A methionine, with its flexible, sulfur-bearing side chain, sits in a surface loop of the target, an azurin from Verrucomicrobiota. Azurins are small copper proteins that carry electrons. Here a helical minibinder of 64 residues is altered step by step against this one. Every structure and outcome comes from computer prediction, and none from an experiment.

The target sequence: MKRITITSLVASFALFLGACGNDASNQDAAPPPSDDGVRTIAITANDSMQFSVTSIEAAPGEEIRIQLSNIGRMPKQSMAHNWVLLQPMDNAAINAFGMKSSSHAPEYIPAEASEVIAHTKMLGAGESDSLTFKVPSAPGSYPFICSFPGHYAIMKGTLTVK

The starting binder: ELEEDLKAFKREFDRFKKSFKEFFEKNPDLKEDYEKLFKKTMRVFEKQFKQMKKMAKKAKKKKQ

In silico complex, binder last:
């Protein structure tokens, strides 16, 4: 009884902490593609309207790959996600862009939108897309969003060029 | 324009409601988790829709 109690507490506690912490941390950092040397950033989007990565740092002019996966189960008509990198702008301008995008089904990207630097496809449940692009040369904060109607109000992050 | 964007958002909003309800009917074991998500999603859409209506009304007065 005393021997079992001590071993169970220590082993159980250590296993739970190690597994949770290590796996979550490693998924935020995308492994680089070995063949082309382009840094890959793996991002998931879910049914709770959350990106798994909301802060990205990149060097001016760096080429990076965004690998977006929709890990949700909701139908595409009610819960779809893309990743859209925008020119520097404040929250009011982001919301204005998102409102304009709502009339551009099914991708929700206005044609010839000068606000958009790069974007993935709009993804339904279980779908993924890979976007390779050159990060802007000008240092600064570049917002990224999901442009699906309504999502841009809470699904946002920042790509910091420095 | 703003009136067209408002109509499009309304259509998407109605489609989302229908699709959410159909998903709950097919997945009743997920009801508790997805009711919270549904309320959050509905609140986000309603807030955006109210803002779009205000902008469209203001633009219409300006053109008159």

Residues are numbered sequentially along each chain, and substitutions are always in the binder. Each step is applied to the incumbent, the best design so far, and compared with it. The first incumbent is the starting binder, which cannot be placed on the target with confidence.

## Step 1: E12H, Y34L and A56L

E12H removes a negative charge from the first helix, while Y34L and A56L put leucines in the second. With no reliable pose, the old residues have no known partners. Is this variant predicted to strengthen or weaken binding?

It is predicted to weaken it, and the starting binder stays. The variant has no reliable pose either, so there are no contacts to explain the result.

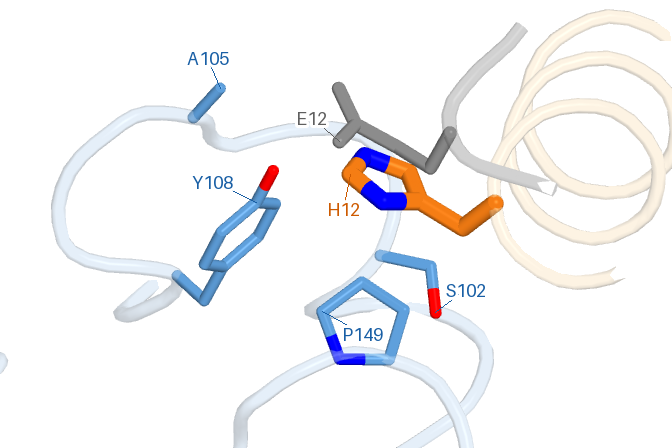
E12H near the target's S102, Y108 and P149, with the old side chain in gray, the new one in orange and target residues in blue. Dashes in these pictures mark polar contacts in a single prediction; the text follows the consensus of the predictions, so the two can differ.

## Step 2: L2I, D5N, E12H and E46K

L2I reshapes a hydrophobic side chain, and D5N, E12H and E46K each remove an acid. Again the old residues have no defined contacts. Does the prediction show a gain, a loss or no change?

A gain, and all four substitutions are carried forward. The binder now adopts a credible pose. N5 lies against the target's M99 and hydrogen-bonds to S103, H12 rests on the target's F148 and P149, and I2 and K46 make no lasting contact. A neutral amide and a ring plausibly suit these largely nonpolar partners better than carboxylates do. No single substitution can take the credit, however, and E12H also appears in the unsuccessful step 1.

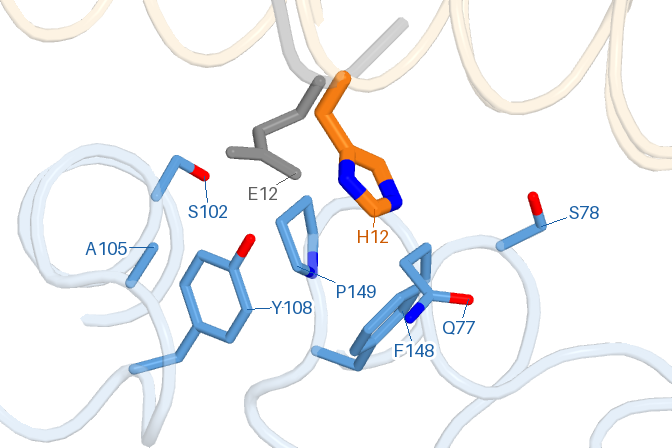
E12H among target residues including S78, Y108, F148 and P149.

## Step 3: R15H and L30F

The binder's R15 lies against the target's Q77, and its L30 against the target's R73. Both now become rings. How does predicted affinity respond?

It falls, and the incumbent stays. The pose becomes uncertain. Histidine may lack arginine's reach, or phenylalanine may crowd R73, but the two effects cannot be separated.

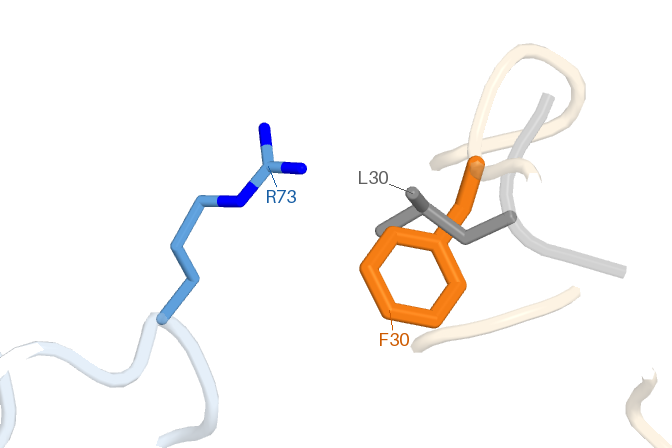
L30F beside the target's R73, with the variant laid onto the earlier design's pose.

## Step 4: F45L

F45, in the second helix, has no consistent contact with the target. Leucine keeps the position hydrophobic but makes it smaller. Is the modelled binder improved?

It appears so, by a wide margin, and F45L is kept. L45 just grazes the target's P149 and G150, while the binder's K40 gains contact with the target's M49, a loop methionine. So light a touch hardly explains so large an effect. Removing the ring may let the helix settle better against the target.

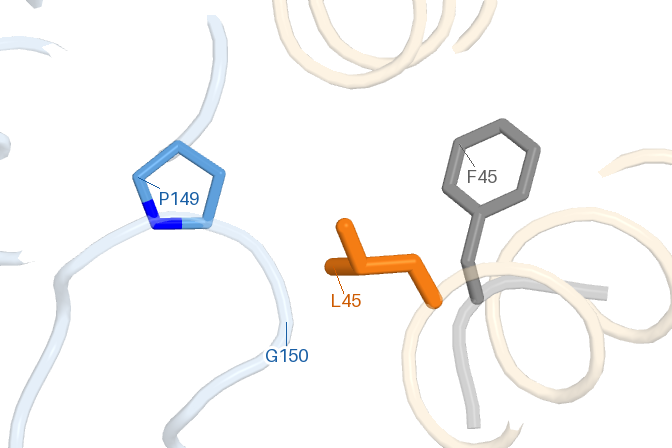
F45L near the target's P149 and G150.

## Step 5: F9V

The ring of F9, in the first helix, covers the target's P149 and G150. Valine is also hydrophobic, but short and branched. Should predicted binding strengthen or weaken?

It weakens sharply, so F9 stays. V9 only brushes the target's S102. The binder's Q48 gains hydrogen bonds to the target's S102 and G150 backbone but leaves A153, and the binder's N5 leaves the target's K100. Proline and glycine offer a shallow surface well suited to a flat ring, and the new hydrogen bonds apparently cannot make up for uncovering it.

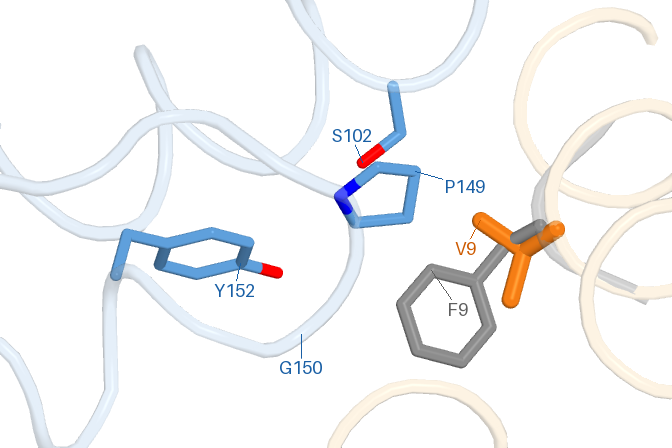
F9V with the target's S102, P149, G150 and Y152.

## Step 6: K40E

The binder's K40 hydrogen-bonds to the backbone of the target's S48 and lies along M49. Glutamate reverses its charge. Is the computed result a gain, a loss or no change?

A large loss, and K40 is retained. E40 keeps no regular contact, and the binder's Q48 loses its hydrogen bond to the target's Y152. Lysine can donate a hydrogen bond to a backbone carbonyl, which a carboxylate cannot. The target's nearby D47 may also disfavor another acid.

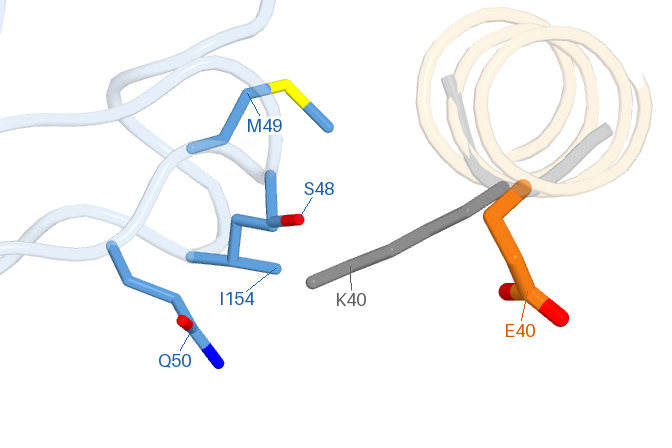
K40E beside the target's S48, M49, Q50 and I154.

## Step 7: F9G, F16M and L30H

These binder residues spread across the target: F9 on P149 and G150, F16 on S78, and L30 on R73. They become glycine, methionine and histidine. What happens to predicted affinity?

It drops steeply, and the incumbent stands. No dependable pose remains. Losing the F9 ring is a likely contributor, given step 5, and glycine tends to destabilize helices, but the other substitutions may share the blame.

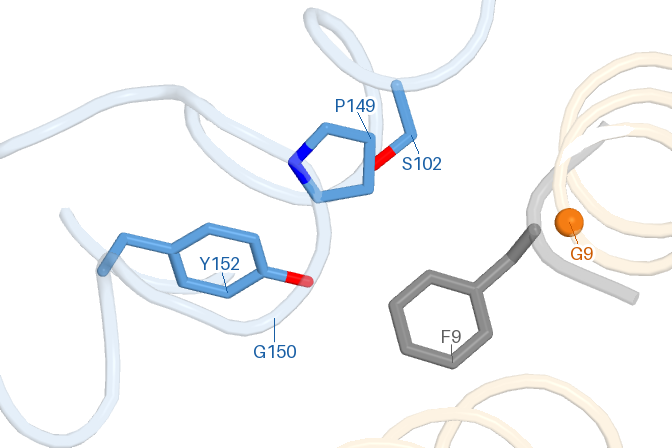
F9G with the target's S102, P149, G150 and Y152.

## Step 8: H12W, Y34N, L37N and M55F

H12 contacts the target's F148 and P149, and M55 its M99; both become larger aromatics. Y34 hydrogen-bonds to the target's D47 and lies against D47 and M74, while L37 also leans on D47; both become asparagine. Does the predicted binder improve?

It appears not: modelled binding worsens greatly, the pose is no longer trustworthy, and nothing is kept. The asparagines may be too short to reach the D47 loop, or the larger rings may crowd their partners.

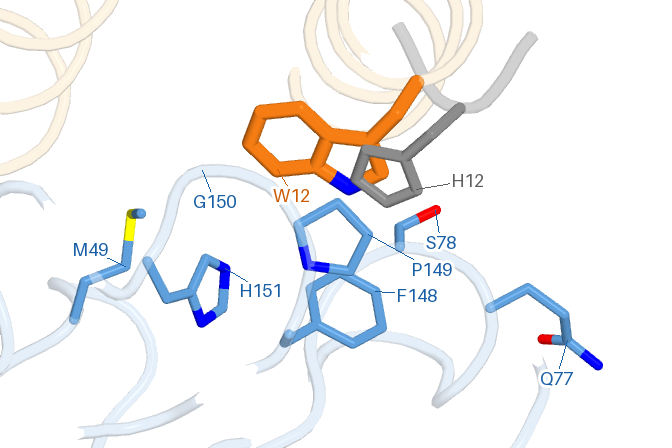
H12W among target residues including S78, F148, P149 and H151.

## Step 9: K40D

The lysine that reaches the target's S48 backbone and M49 now becomes aspartate, the shorter acid. Is binding predicted to be stronger or weaker?

Much weaker, so K40 stays. Like glutamate, D40 finds no stable partner. Both acids lack lysine's length, positive charge and hydrogen-bond donor, and these variants do not tell us which matters most.

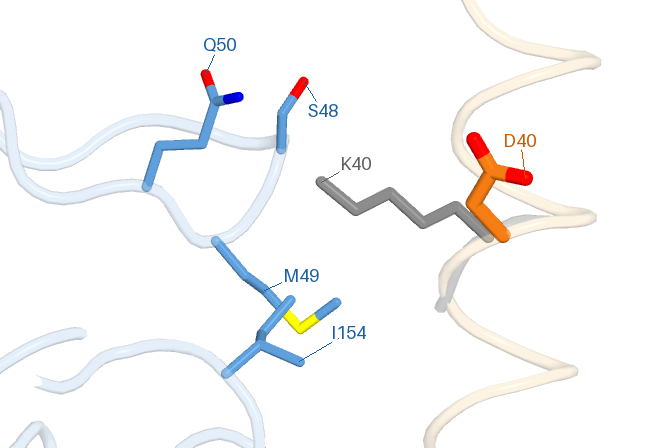
K40D beside the target's S48, M49, Q50 and I154.

## Step 10: F9M and K40P

A flexible methionine replaces the ring over the target's P149 and G150, and proline replaces the lysine at the target's S48 and M49. Gain, loss or no change in the prediction?

A heavy loss, and neither is adopted. M9 only skims the target's S102, G150 and Y152, and P40 has no persistent contact. Proline cannot supply lysine's hydrogen bond and may also bend the helix. Both positions have proved sensitive alone, so either could be responsible.

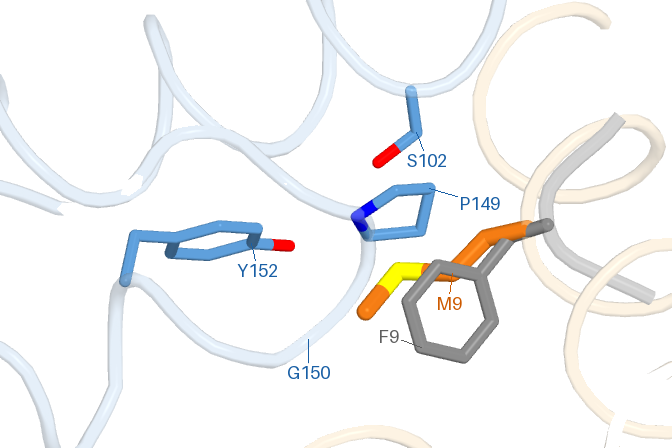
F9M with the target's S102, P149, G150 and Y152.

## Step 11: V44Y

The binder's V44 nestles against the target's hydrophobic M49 and I154. Tyrosine offers much more surface. Which way does predicted affinity move?

Far downward, and V44 remains. Y44 touches the same partners, but the binder's K40 loses both its hydrogen bond to the target's S48 and its contact with M49, and the binder's F23 leaves the target's P75. The larger ring probably props the helix away from the target at its neighbors' expense.

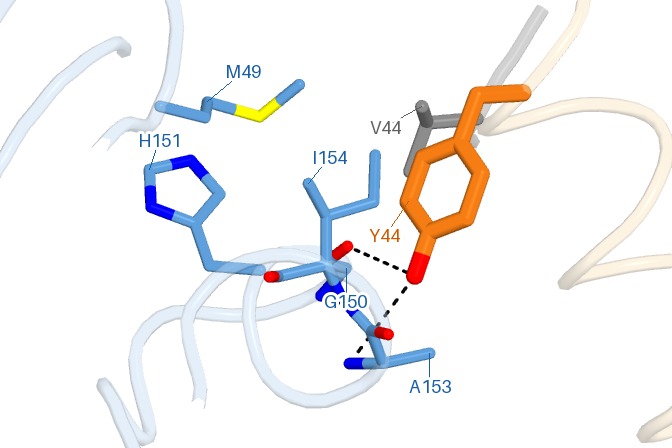
V44Y with the target's M49, G150, H151, A153 and I154.

## Step 12: F23Y and M52I

F23 sits against the target's R73, M74 and P75, and M52 against its M99. One gains a hydroxyl and the other becomes branched. Do these conservative substitutions improve the modelled binder?

It appears not. Predicted binding is far worse, the pose is unreliable, and the incumbent holds. The hydroxyl may be awkward to bury, or isoleucine may lack the flexibility to fit against M99.

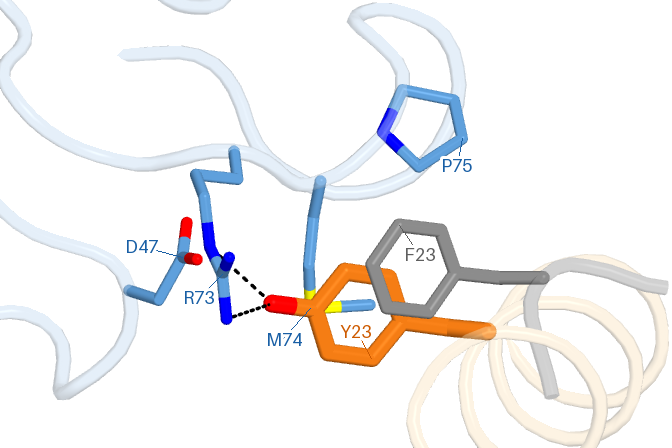
F23Y beside the target's D47, R73, M74 and P75.

## Step 13: F9W, R15V and M52N

F9, over the target's P149 and G150, grows into tryptophan. R15, on the target's Q77, and M52, on its M99, both shorten. Is the variant predicted to strengthen or weaken binding?

To weaken it greatly, so it is discarded. Yet all three positions keep their partners, and W9 adds the target's S102. The binder's I2 reaches the target's M99, and H12 both touches and hydrogen-bonds to the target's Y108. Meanwhile, the binder's K40 leaves the target's M49, and Q48 loses its bond to the target's Y152. The binder may have shifted toward its first helix, though the contacts do not clearly explain the loss.

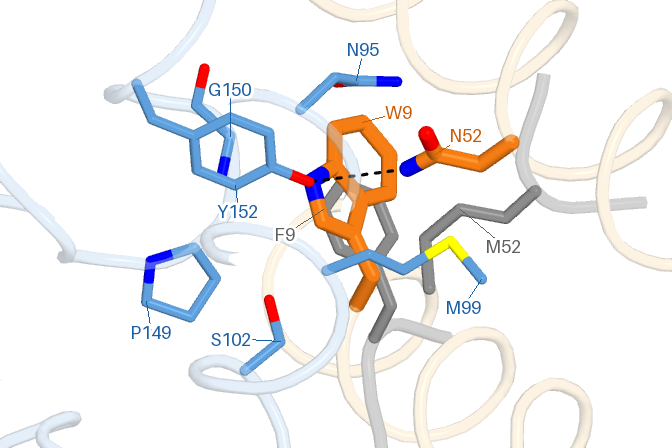
F9W and M52N with target residues including M99, S102, P149 and G150.

## Step 14: F20Y, F23A, L30F and M55A

F20 touches the target's M74, F23 the stretch from R73 to P75, L30 its R73, and M55 its M99. F20 and L30 grow, while F23 and M55 shrink to alanine. Is a gain, a loss or no change expected?

A large loss, with no convincing pose, and the incumbent stays. Three substitutions fall around the same target loop, so disturbed packing there is a reasonable guess, though none is isolated.

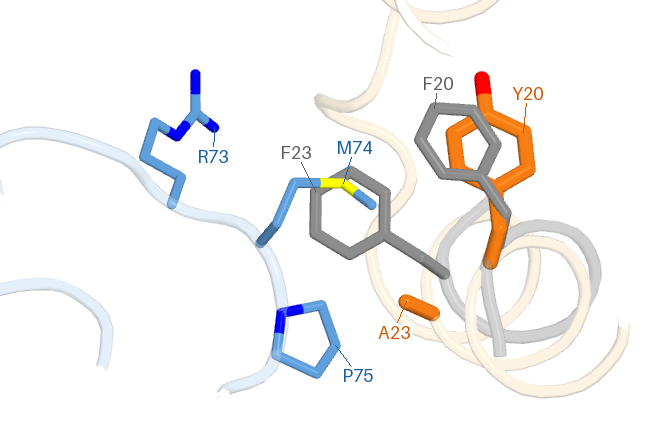
F23A and F20Y beside the target's R73, M74 and P75.

## Step 15: F23S

This time F23 changes alone, exchanging its ring on the target's R73, M74 and P75 for a small polar group. What becomes of predicted affinity?

It falls a long way, the pose is lost, and F23 is retained. Serine probably cannot supply the nonpolar surface that methionine and proline favor. The earlier losses involving tyrosine and alanine fit a preference for phenylalanine, although those came with other substitutions.

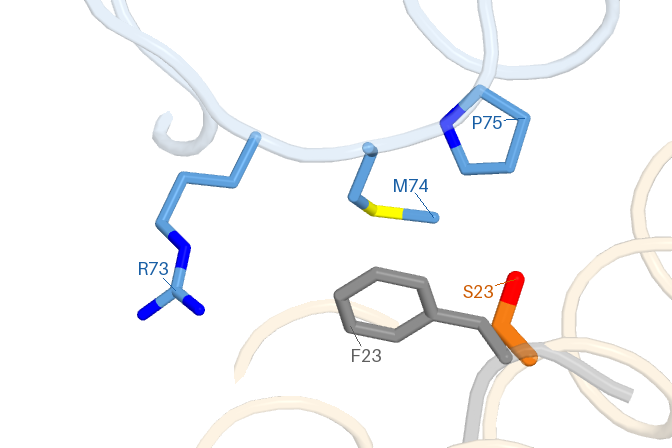
F23S beside the target's R73, M74 and P75.

## Step 16: T41A, Q51E and M55V

T41 rests on the target's M49, Q51 lightly touches its N95 and M99, and M55 lies against M99. Two side chains shrink and one becomes acidic. Is the binder improved in the prediction?

It appears so, and all three are carried forward. E51 now sits more firmly on the target's M99, while A41 only grazes M49 and V55 only grazes M99. The binder's F23 leaves the target's P75, and K40 leaves M49. The contacts give no clear reason for the gain, though alanine's preference for helices may help.

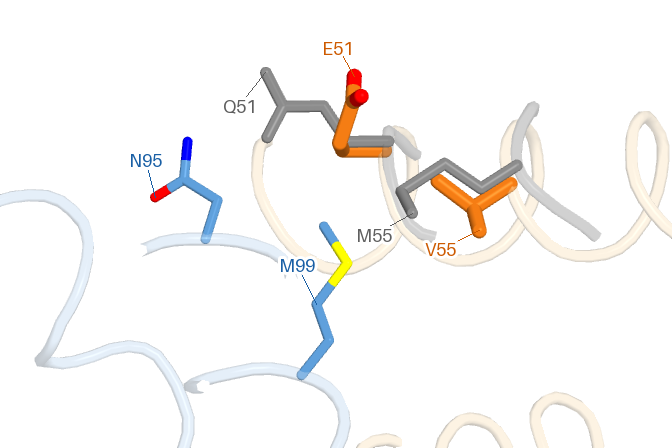
Q51E and M55V near the target's N95 and M99.

## Step 17: F16H

F16 lies against the target's S78. Histidine keeps a ring but makes it smaller and polar. Will predicted binding strengthen or weaken?

It weakens severely, leaving no secure pose, and F16 stays. A serine partner might seem to invite a polar side chain, but phenylalanine's nonpolar bulk probably matters more, either against the target or between the binder's helices.

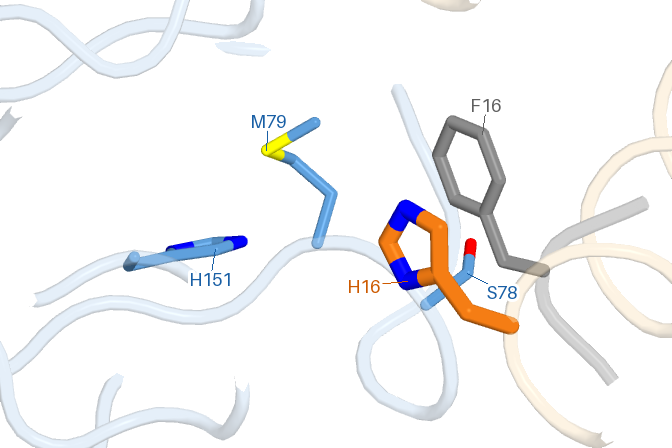
F16H with the target's S78, M79 and H151.

## Step 18: K36P and K62A

Neither of these lysines in the second helix has a regular contact with the target. One becomes proline and the other alanine. Does the computation give a gain, a loss or no change?

A gain, and both are kept. The new residues also stay clear of the target, but the binder's K40 returns to the target's M49, while L30 leaves the target's R73. The effect seems indirect. Proline may reshape the helix, or reduced positive charge may help, and neither substitution is tested alone.

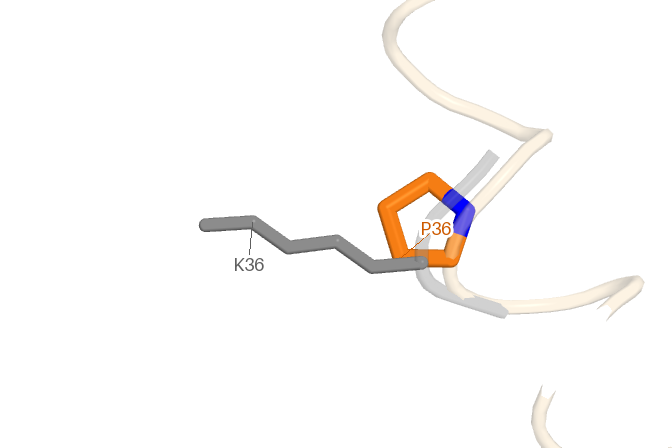
K36P, with no target residue close enough to be drawn.

## Step 19: F9R, R11K and F16H

F9 now covers the target's S102, P149 and G150, R11 has no lasting contact, and F16 lies on the target's S78. They become arginine, lysine and histidine. How does predicted affinity change?

It falls sharply, and the incumbent stays. R9 touches S102 and P149 but not G150, K11 has no regular partner, and H16 adds a hydrogen bond to S78 while still touching it. The binder's V44, L45 and Q48 gain contacts with the target's G150, P149 and S102, respectively. However, N5 leaves the target's M99 and K100, and F23 leaves its M74. As steps 5 and 17 suggest, new polar contacts seem a poor trade for these phenylalanines.

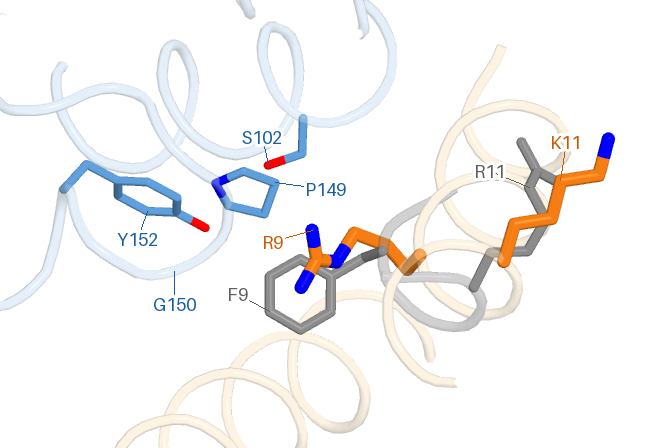
F9R and R11K, with the target's S102, P149, G150 and Y152.

## The resulting design

The overall best is the design from step 18, carrying L2I, D5N, E12H, K36P, T41A, F45L, E46K, Q51E, M55V and K62A. It has a confidently modelled interface and is predicted to bind far better than the starting binder.

Its sequence: EIEENLKAFKRHFDRFKKSFKEFFEKNPDLKEDYEPLFKKAMRVLKKQFKEMKKVAKKAKKAKQ

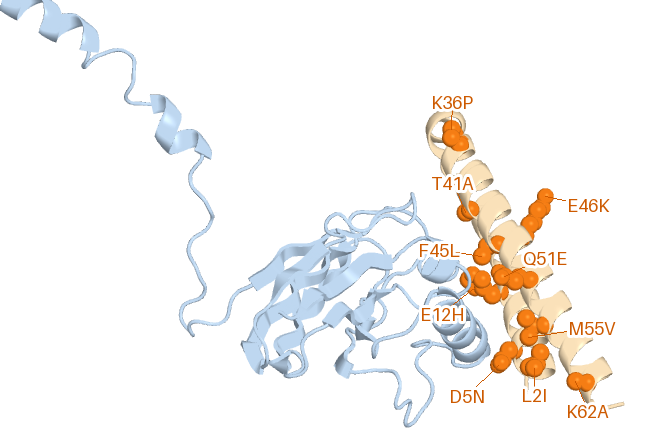
The final complex, with the target in pale blue, the binder in pale orange and the side chains that differ from the start as orange spheres.

## What this target wants

On the binder's first helix, the predictions favor a row of phenylalanines: F9 over the target's P149 and G150, F16 against S78, and F23 against M74. Each has the support of a single substitution. The binder's F20 also meets M74, H12 rests on the target's F148 and P149, and N5 and S19 hydrogen-bond to the target's S103 and S78, though none of these is tested alone.

On the second helix, they favor a long, positive hydrogen-bond donor at position 40 for the target's S48 backbone, a compact hydrophobic residue at 44 for M49 and I154, and leucine over phenylalanine at 45. The binder's Y34 and Q48 add hydrogen bonds to the target's D47 and Y152, while E51 and M52 lie against the target's M99, again without individual tests.

The predictions disfavor acids at position 40, bulky rings at 44 and 45, and small or polar replacements for the interface phenylalanines, even when these bring new hydrogen bonds. The improvements come largely from positions with little or no direct contact, so the approach they favor is to preserve the main contacts and adjust the residues around them.